A helical minibinder against a nuclear transport factor 2 family protein

The target is a nuclear transport factor 2 family protein from Litorivivens sp., possibly a single domain of it. All structures and outcomes described here are computed, and none comes from an experiment.

Target sequence: MDIIALFKAYAEAFELTYEDDDWSRLEPHFAPQACYLPGNGQTLNGREKVIAYLRDNVNKIDRRFDSRAPSLVDAAITDNQFKLTWRAEYKKEGLPDLVIGGLEIATFEDGRIVHLEDIYEPEVVAGFEWWMSEYGDRLV

Starting design: GLTGAERERNKEHARLYNAAALDALFHLLTMQQQARSPDDEADVAEMRALFREIDELAFQGDYSDEVAARVRRLSAEVDEVVARFRSR

Structure prediction before any mutation:
């Protein structure tokens, strides 16, 4: 099982989906019973809930800013897992820049994601929550 | 604020930068797994440097035509390194 090729296909599909809002494109990349831990204490069980959460999160956060500049800081493969250290800088005119980042771990079985997890350092979570409490009402 | 033309340019260039960084990263990871010789390792090192430069430009978010042209040239260098690596 070629973990690099599998994650690459998922990442490319995600970028296309971000552009055209066609979230059904992600369905073949997830096992029907895929689980997503988005880093906020929730567990999303099942491919449909995982994709719905990703769509909703992009809509309520990423699309509300004027720009998003991602960075793929580092990546590693361990057994059937692809691990990506990432960050992104979000800009909105009139507001301070927001930088967030974390570790995403995708676990593959039979060529599909069975487990997706986002892990954030506590200070990143606190900084994001503070930023949203101070400026979130001004994201229109 | 941005004009409509500037917004469309920025969207196009953001797509270019993100695609370039992703492509370079996956070539780097694949080449790291496949490298067997000192010449292969030199290509891996060159790919790593190209990836880091592209990724930094993508993170800076400067969507001017000048930076976009630089990203396109770096992507061409990525393609050249991949071709050289594969030819062995």
């Amino acid at each position: 099982m070629d973990i690099i090729a599998l994650f690459k296909a998922y990442a490319e599909a995600f970028e296309l989906t971000y552009e055209d809002d066609d979230w059904s494109r992600l369905e073949p990349h997830f096992a029907p019973q895929a689980c997503y831990l988005p880093g906020n204490g929730q567990t999303l069980n099942g491919r449909e809930k995982v994709i719905a959460y990703l769509r909703d999160n992009v809509n309520k956060i990423d699309r509300r800013f004027d720009s998003r500049a991602p960075s793929l800081v580092d990546a590693a493969i361990t057994d059937n897992q692809f691990k990506l250290t990432w960050r992104a800088e979000y800009k909105k005119e009139g507001l301070p820049d927001l930088v967030i980042g974390g570790l995403e771990i995708a676990t593959f079985e039979d060529g599909r994601i069975v487990h997706l997890e986002d892990i954030y350092e506590p200070e990143v979570v606190a900084g994001f929550e503070w930023w949203m409490s101070e400026y979130g009402d001004r994201l229109v | 604020g941005l004009t409509g033309a500037e917004r469309e340019r920025n969207k196009e260039h953001a797509r270019l930068y993100n695609a370039a960084a992703l492509d370079a990263l996956f070539h780097l990871l694949t080449m790291q797994q496949q490298a067997r010789s000192p010449d292969d390792e030199a290509d891996v090192a060159e790919m790593r440097a190209l990836f880091r430069e592209i990724d930094e430009l993508a993170f800076q978010g400067d969507y001017s035509d000048e930076v976009a042209a630089r990203v396109r040239r770096l992507s061409a260098e990525v393609d050249e390194v991949v071709a050289r690596f594969r030819s062995r």

The starting design has 88 residues and lays two helices against the target. On binder helix 1, L22, L25, F26 and L29 cover a largely nonpolar target patch that includes I4, F7, A11, L72, A75, I77 and F82. Flanking them, binder R15 forms a salt bridge with target E19, N18 rests on target P70, and Q33 touches target I4. On helix 2, F51 meets target L72, D55 hydrogen-bonds to target S71 and the L72 backbone, and F59 lies across target S71, R87, A88 and E89. Each mutant is made from the best design so far and compared with it.

1. The mutant L29V with E56G is predicted to bind worse than the starting design. Valine still meets target I4, A75 and I77 but no longer reaches F82, while glycine gives up a faint contact with target R87. Shorter reach or a helix loosened by glycine could be responsible.

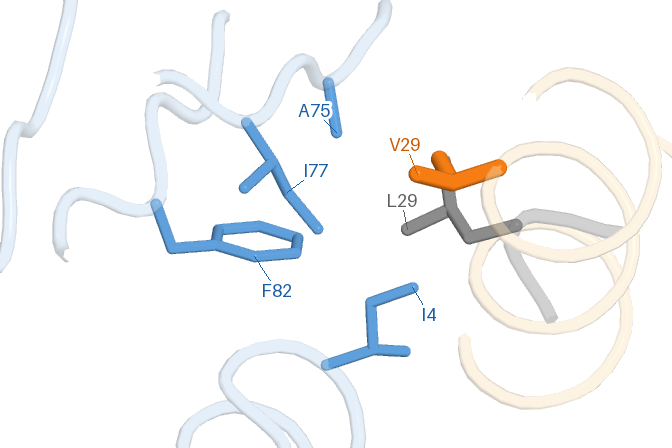
Binder L29V beside target I4, A75, I77 and F82, with the old side chain in gray, the new one in orange and target residues in blue. The close-ups each come from a single predicted structure, whose polar contacts are dashed; the description keeps to bonds found in a majority of the models.

2. With L29Q, F51W and A58L, computed binding goes down sharply. No reliable bound arrangement emerges, so the new contacts are unknown. A polar amide plausibly suits the nonpolar target patch around I77 and F82 poorly, though the added bulk on binder helix 2 may also interfere.

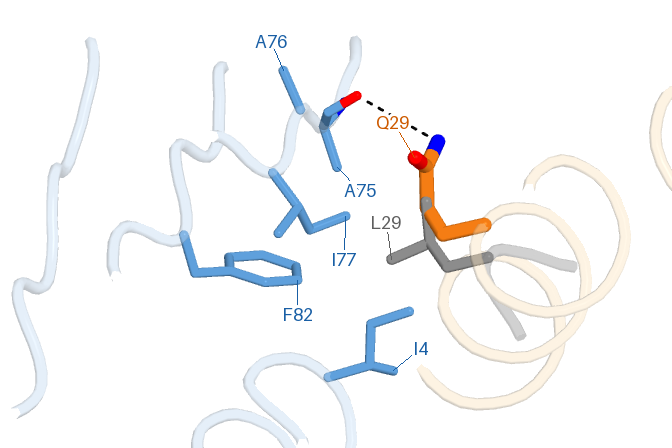
Binder L29Q with target I4, A75, A76, I77 and F82.

3. The pair L25H and G61N underperforms in silico. Histidine keeps target L72 but trades A75 for D74. In a binder loop, N61 gains a hydrogen bond to target E89 and a contact with target K91. These additions may be too little to repay the loss of a nonpolar side chain at position 25.

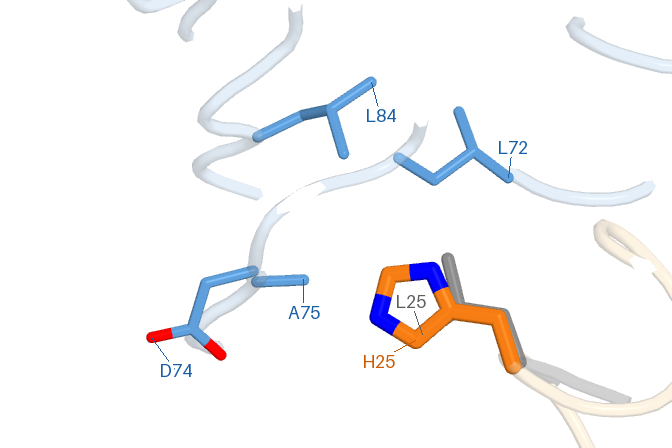
Binder L25H with target L72, D74, A75 and L84.

4. Combining L29P with A58V is predicted to be strongly deleterious. The binder cannot be placed on the target with confidence. Proline lacks the backbone NH that a helix needs for hydrogen bonding, which makes it the likelier cause, although A58V is not tested alone.

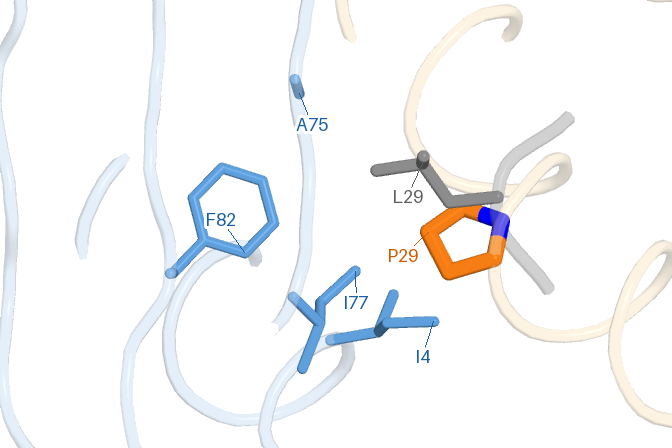
Binder L29P, laid onto the earlier design's pose, with target I4, A75, I77 and F82.

5. The mutant carrying R15Y and D55E is predicted to bind far worse. Tyrosine loses the salt bridge to target E19 and only grazes target L16. Glutamate keeps a hydrogen bond to target S71 and gains a salt bridge with target R87, but lets go of the L72 backbone, and binder F51 shifts from target L72 to V73. The extra methylene seems to carry the carboxylate past its backbone partner.

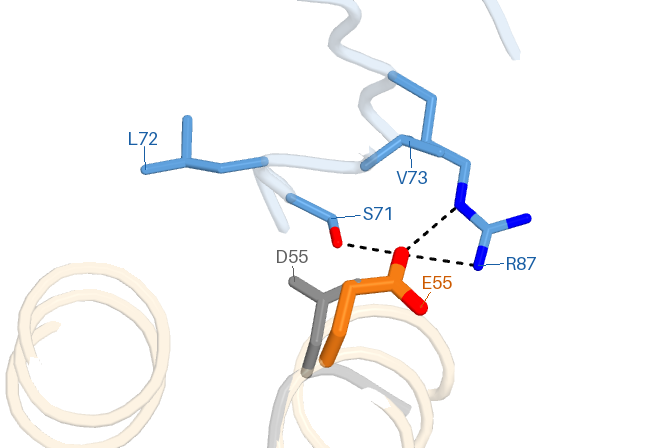
Binder D55E with target S71, L72, V73 and R87.

6. Together, L22I, L25Q and D55N send computed binding down steeply. Isoleucine holds target L72 but loses A11, and glutamine only brushes target L72, D74 and A75. Asparagine preserves the hydrogen bonds of D55. The visible damage thus lies on the nonpolar face of helix 1, though losing the charge at position 55 may also count.

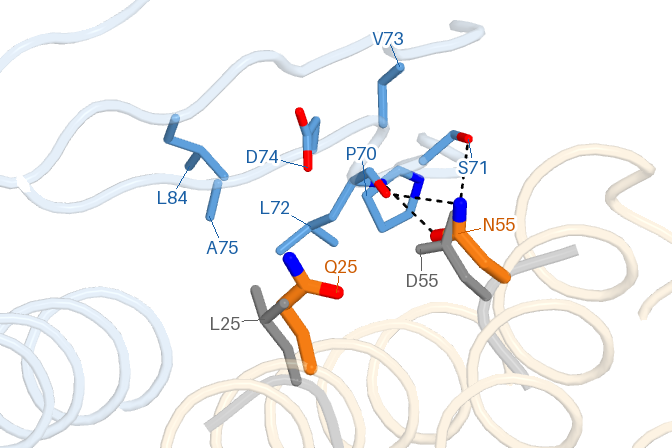
Binder D55N and L25Q near target S71, L72, D74 and A75.

7. F51V alone is predicted to be deleterious. The phenyl ring rests against target L72, whereas valine makes no lasting contact with the target. Binder F59 picks up target V99 without making up the difference. Position 51 appears to need a side chain large enough to span the gap.

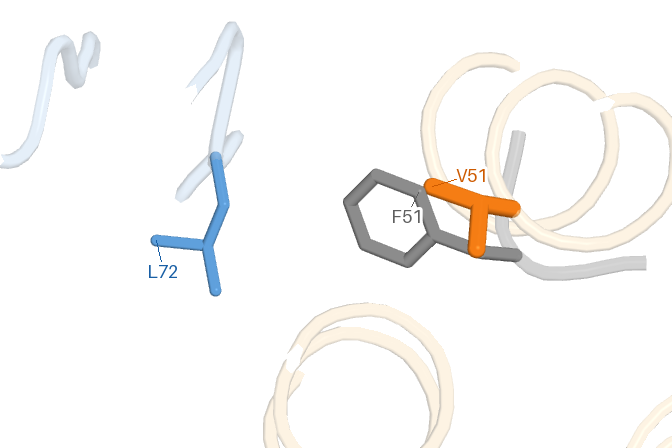
Binder F51V with target L72.

8. T30L with D55E underperforms the starting design in silico. Leucine firms up a marginal contact with target I4. Glutamate again pairs with target R87, this time losing the hydrogen bonds to both S71 and the L72 backbone, and binder N18 leaves target P70. Both D55E mutants suggest that this salt bridge is a poor exchange, though neither isolates the mutation.

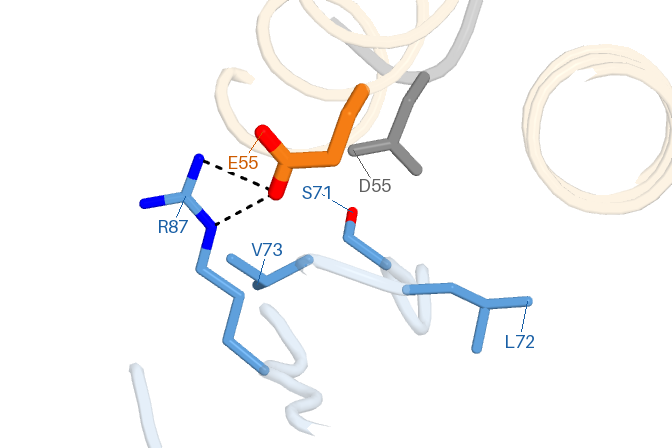
Binder D55E with target S71, L72, V73 and R87.

9. N18R alone is predicted to be beneficial. Arginine retains the contact with target P70 and reaches on to form salt bridges with target E15 and E19. Attraction to this acidic pair apparently outweighs repulsion from nearby target R68. The mutant becomes the best design so far, and N18R is carried forward.

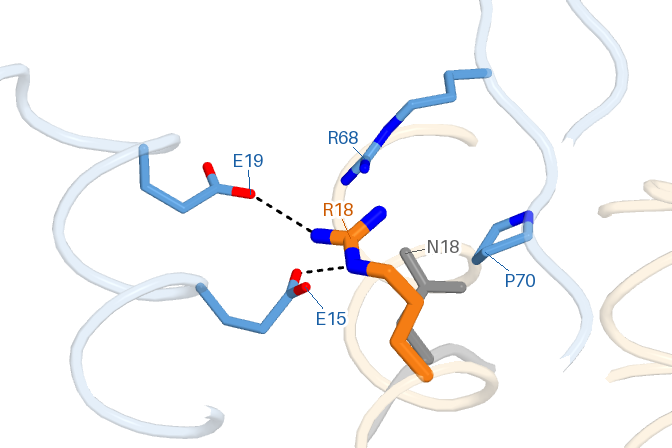
Binder N18R with target E15, E19, R68 and P70.

10. L29P, added to the N18R design, is predicted to bind far worse. Proline sits against target A75, A76 and I77 but loses I4 and F82. New contacts elsewhere, including a salt bridge from binder R48 to target D74, do not compensate. Here proline alone accounts for the drop, probably through both short reach and strain in the helix.

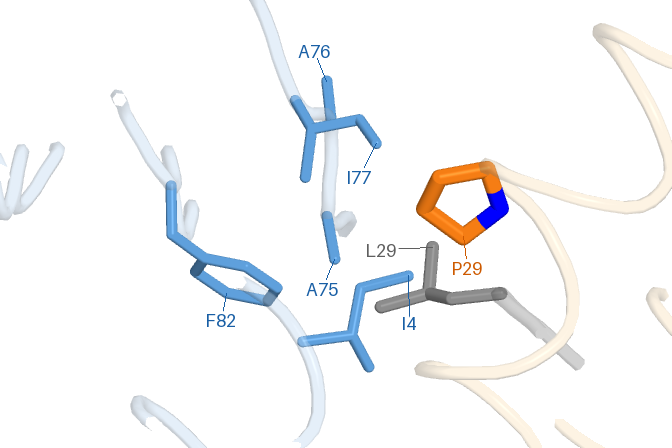
Binder L29P with target I4, A75, A76, I77 and F82.

11. With F26L and F59Y, computed binding goes up. Leucine keeps target I4, K8 and F82 while releasing F7, and binder L29 loses target I77. Tyrosine preserves the ring's contacts and adds a hydrogen bond to target R87. A hydroxyl is a reasonable match for this polar surface, but the credit cannot be divided between the mutations. Both join N18R in the best design so far.

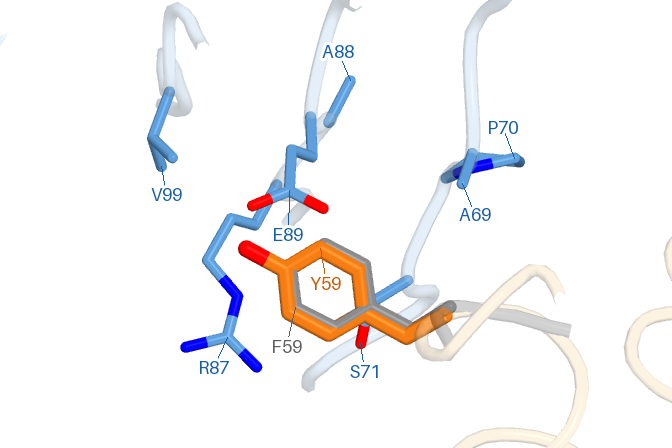
Binder F59Y near target S71, R87, A88 and E89.

12. The pair Q33F and Y59L is predicted to be strongly deleterious. Phenylalanine settles against target I77, but leucine retains only target S71, losing R87, A88 and E89 along with the hydrogen bond. A flat aromatic ring probably covers this stretch of sheet in a way that a branched chain cannot.

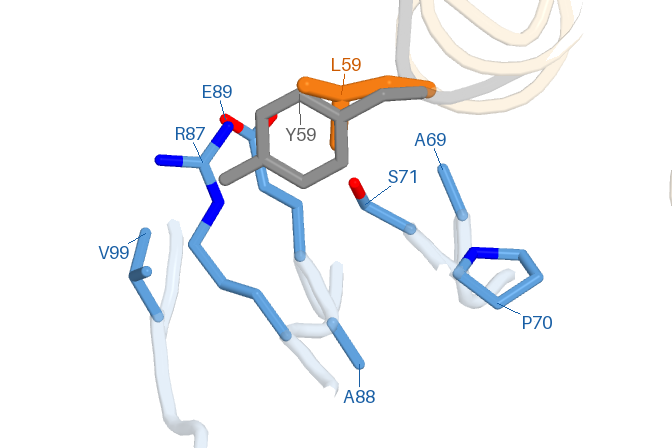
Binder Y59L near target S71, R87, A88 and E89.

13. L22A with F51M underperforms by a wide margin in silico. Both original side chains press on target L72, and both replacements hardly reach it. Binder R15, R18 and L26 also lose packing against target E19, E15 and F82, respectively. Uncovering L72 from both helices seems to loosen the wider interface.

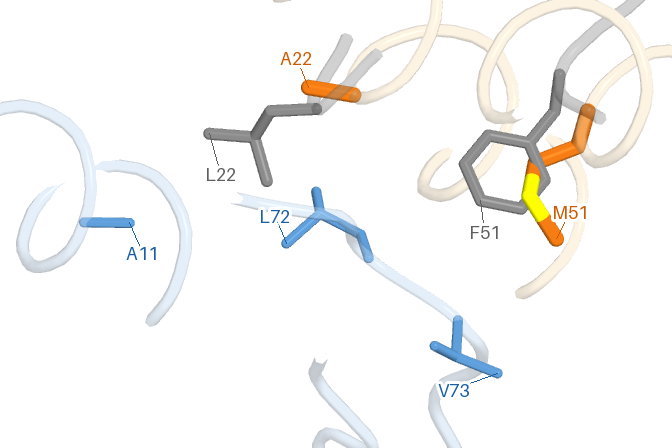
Binder L22A and F51M with target A11, L72 and V73.

14. L29R alone is predicted to bind far worse. Leucine lies against target A75 and F82, whereas the arginine mutant yields no trustworthy complex to inspect. The likely reason is the cost of burying a long, charged side chain in a nonpolar site.

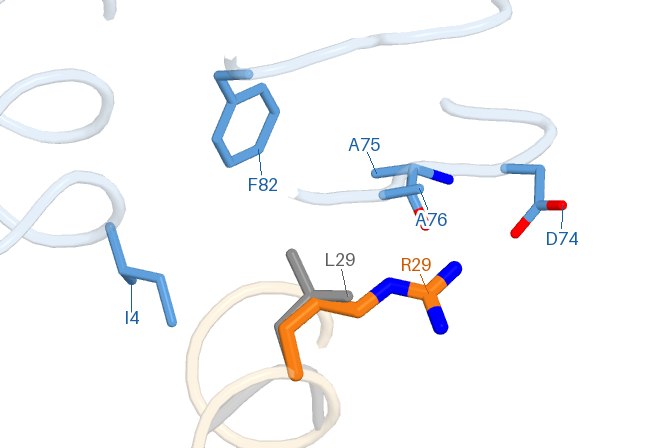
Binder L29R, laid onto the earlier design's pose, near target I4, D74, A75 and F82.

15. The mutant with R15K, L26A and R36K outperforms the best design so far in silico. Lysine at position 15 touches target E19 without the salt bridge, A26 only skims target I4 and K8, and loop position 36 still makes no stable contact. These local changes do not explain the gain. However, binder L22 now also meets target K8 and A11, and L29 regains target I77, so a smaller residue at 26 may let its neighbours seat better. All three mutations are kept.

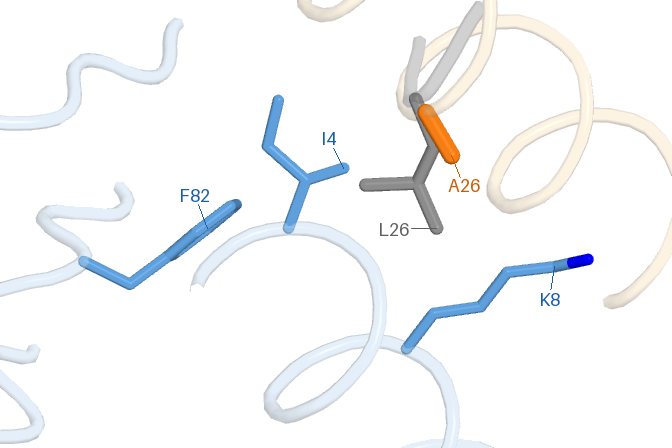
Binder L26A with target I4, K8 and F82.

16. With L22V and L25A, computed binding goes down sharply. The leucines together cover target K8, A11, L72 and A75. Once they are shortened, the binder is modelled in a different place, with V22 on target D110 and A25 on target P28 and R112. The move suggests that the pair helps to hold the binder at its original site.

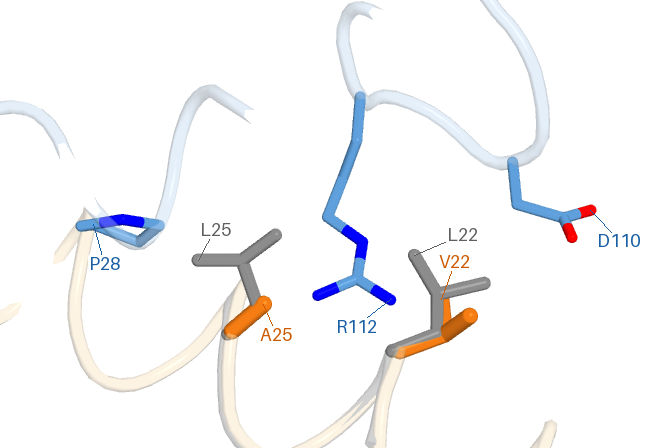
Binder L25A and L22V, with the old binder laid onto the new pose, near target P28, D110 and R112.

The best design overall is mutant 15, which carries R15K, N18R, L26A, R36K and F59Y. It is predicted to bind far better than the starting design, and its interface is modelled with confidence. Among its unchanged residues, D23 forms a salt bridge with target K8, and R52 hydrogen-bonds to the backbone of target V73.

Final design: GLTGAERERNKEHAKLYRAAALDALAHLLTMQQQAKSPDDEADVAEMRALFREIDELAYQGDYSDEVAARVRRLSAEVDEVVARFRSR

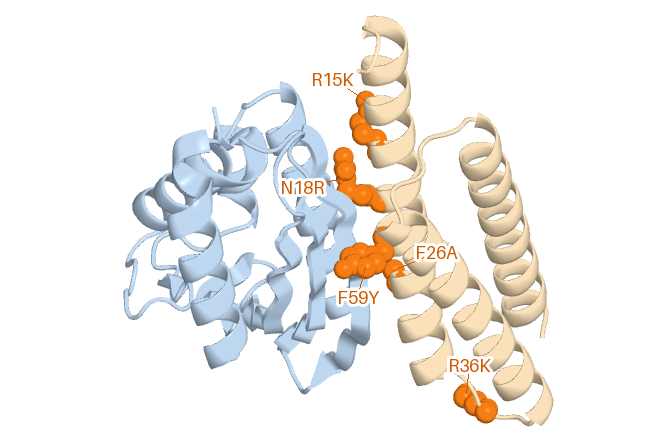
The whole final complex, with the target in pale blue, the binder in pale orange and the side chains that differ from the start as orange spheres.

Against this target, the predictions favor a nonpolar centre. Leucines at binder positions 22, 25 and 29 and phenylalanine at 51 cover target L72 and the patch around I4, A75, I77 and F82. Single mutations support this at 29 and 51, while the case for 22 and 25 rests on combined ones. Position 26 can be small.

Around that centre, they favor arginine at binder position 18 facing target E15 and E19, aspartate at 55 bonding to target S71 and the L72 backbone, and an aromatic ring at 59, with tyrosine in the best combination. They disfavor proline, polar or charged residues in the leucine row, shorter side chains at 22, 25, 29 or 51, and glutamate at 55, even where a new salt bridge appears in return.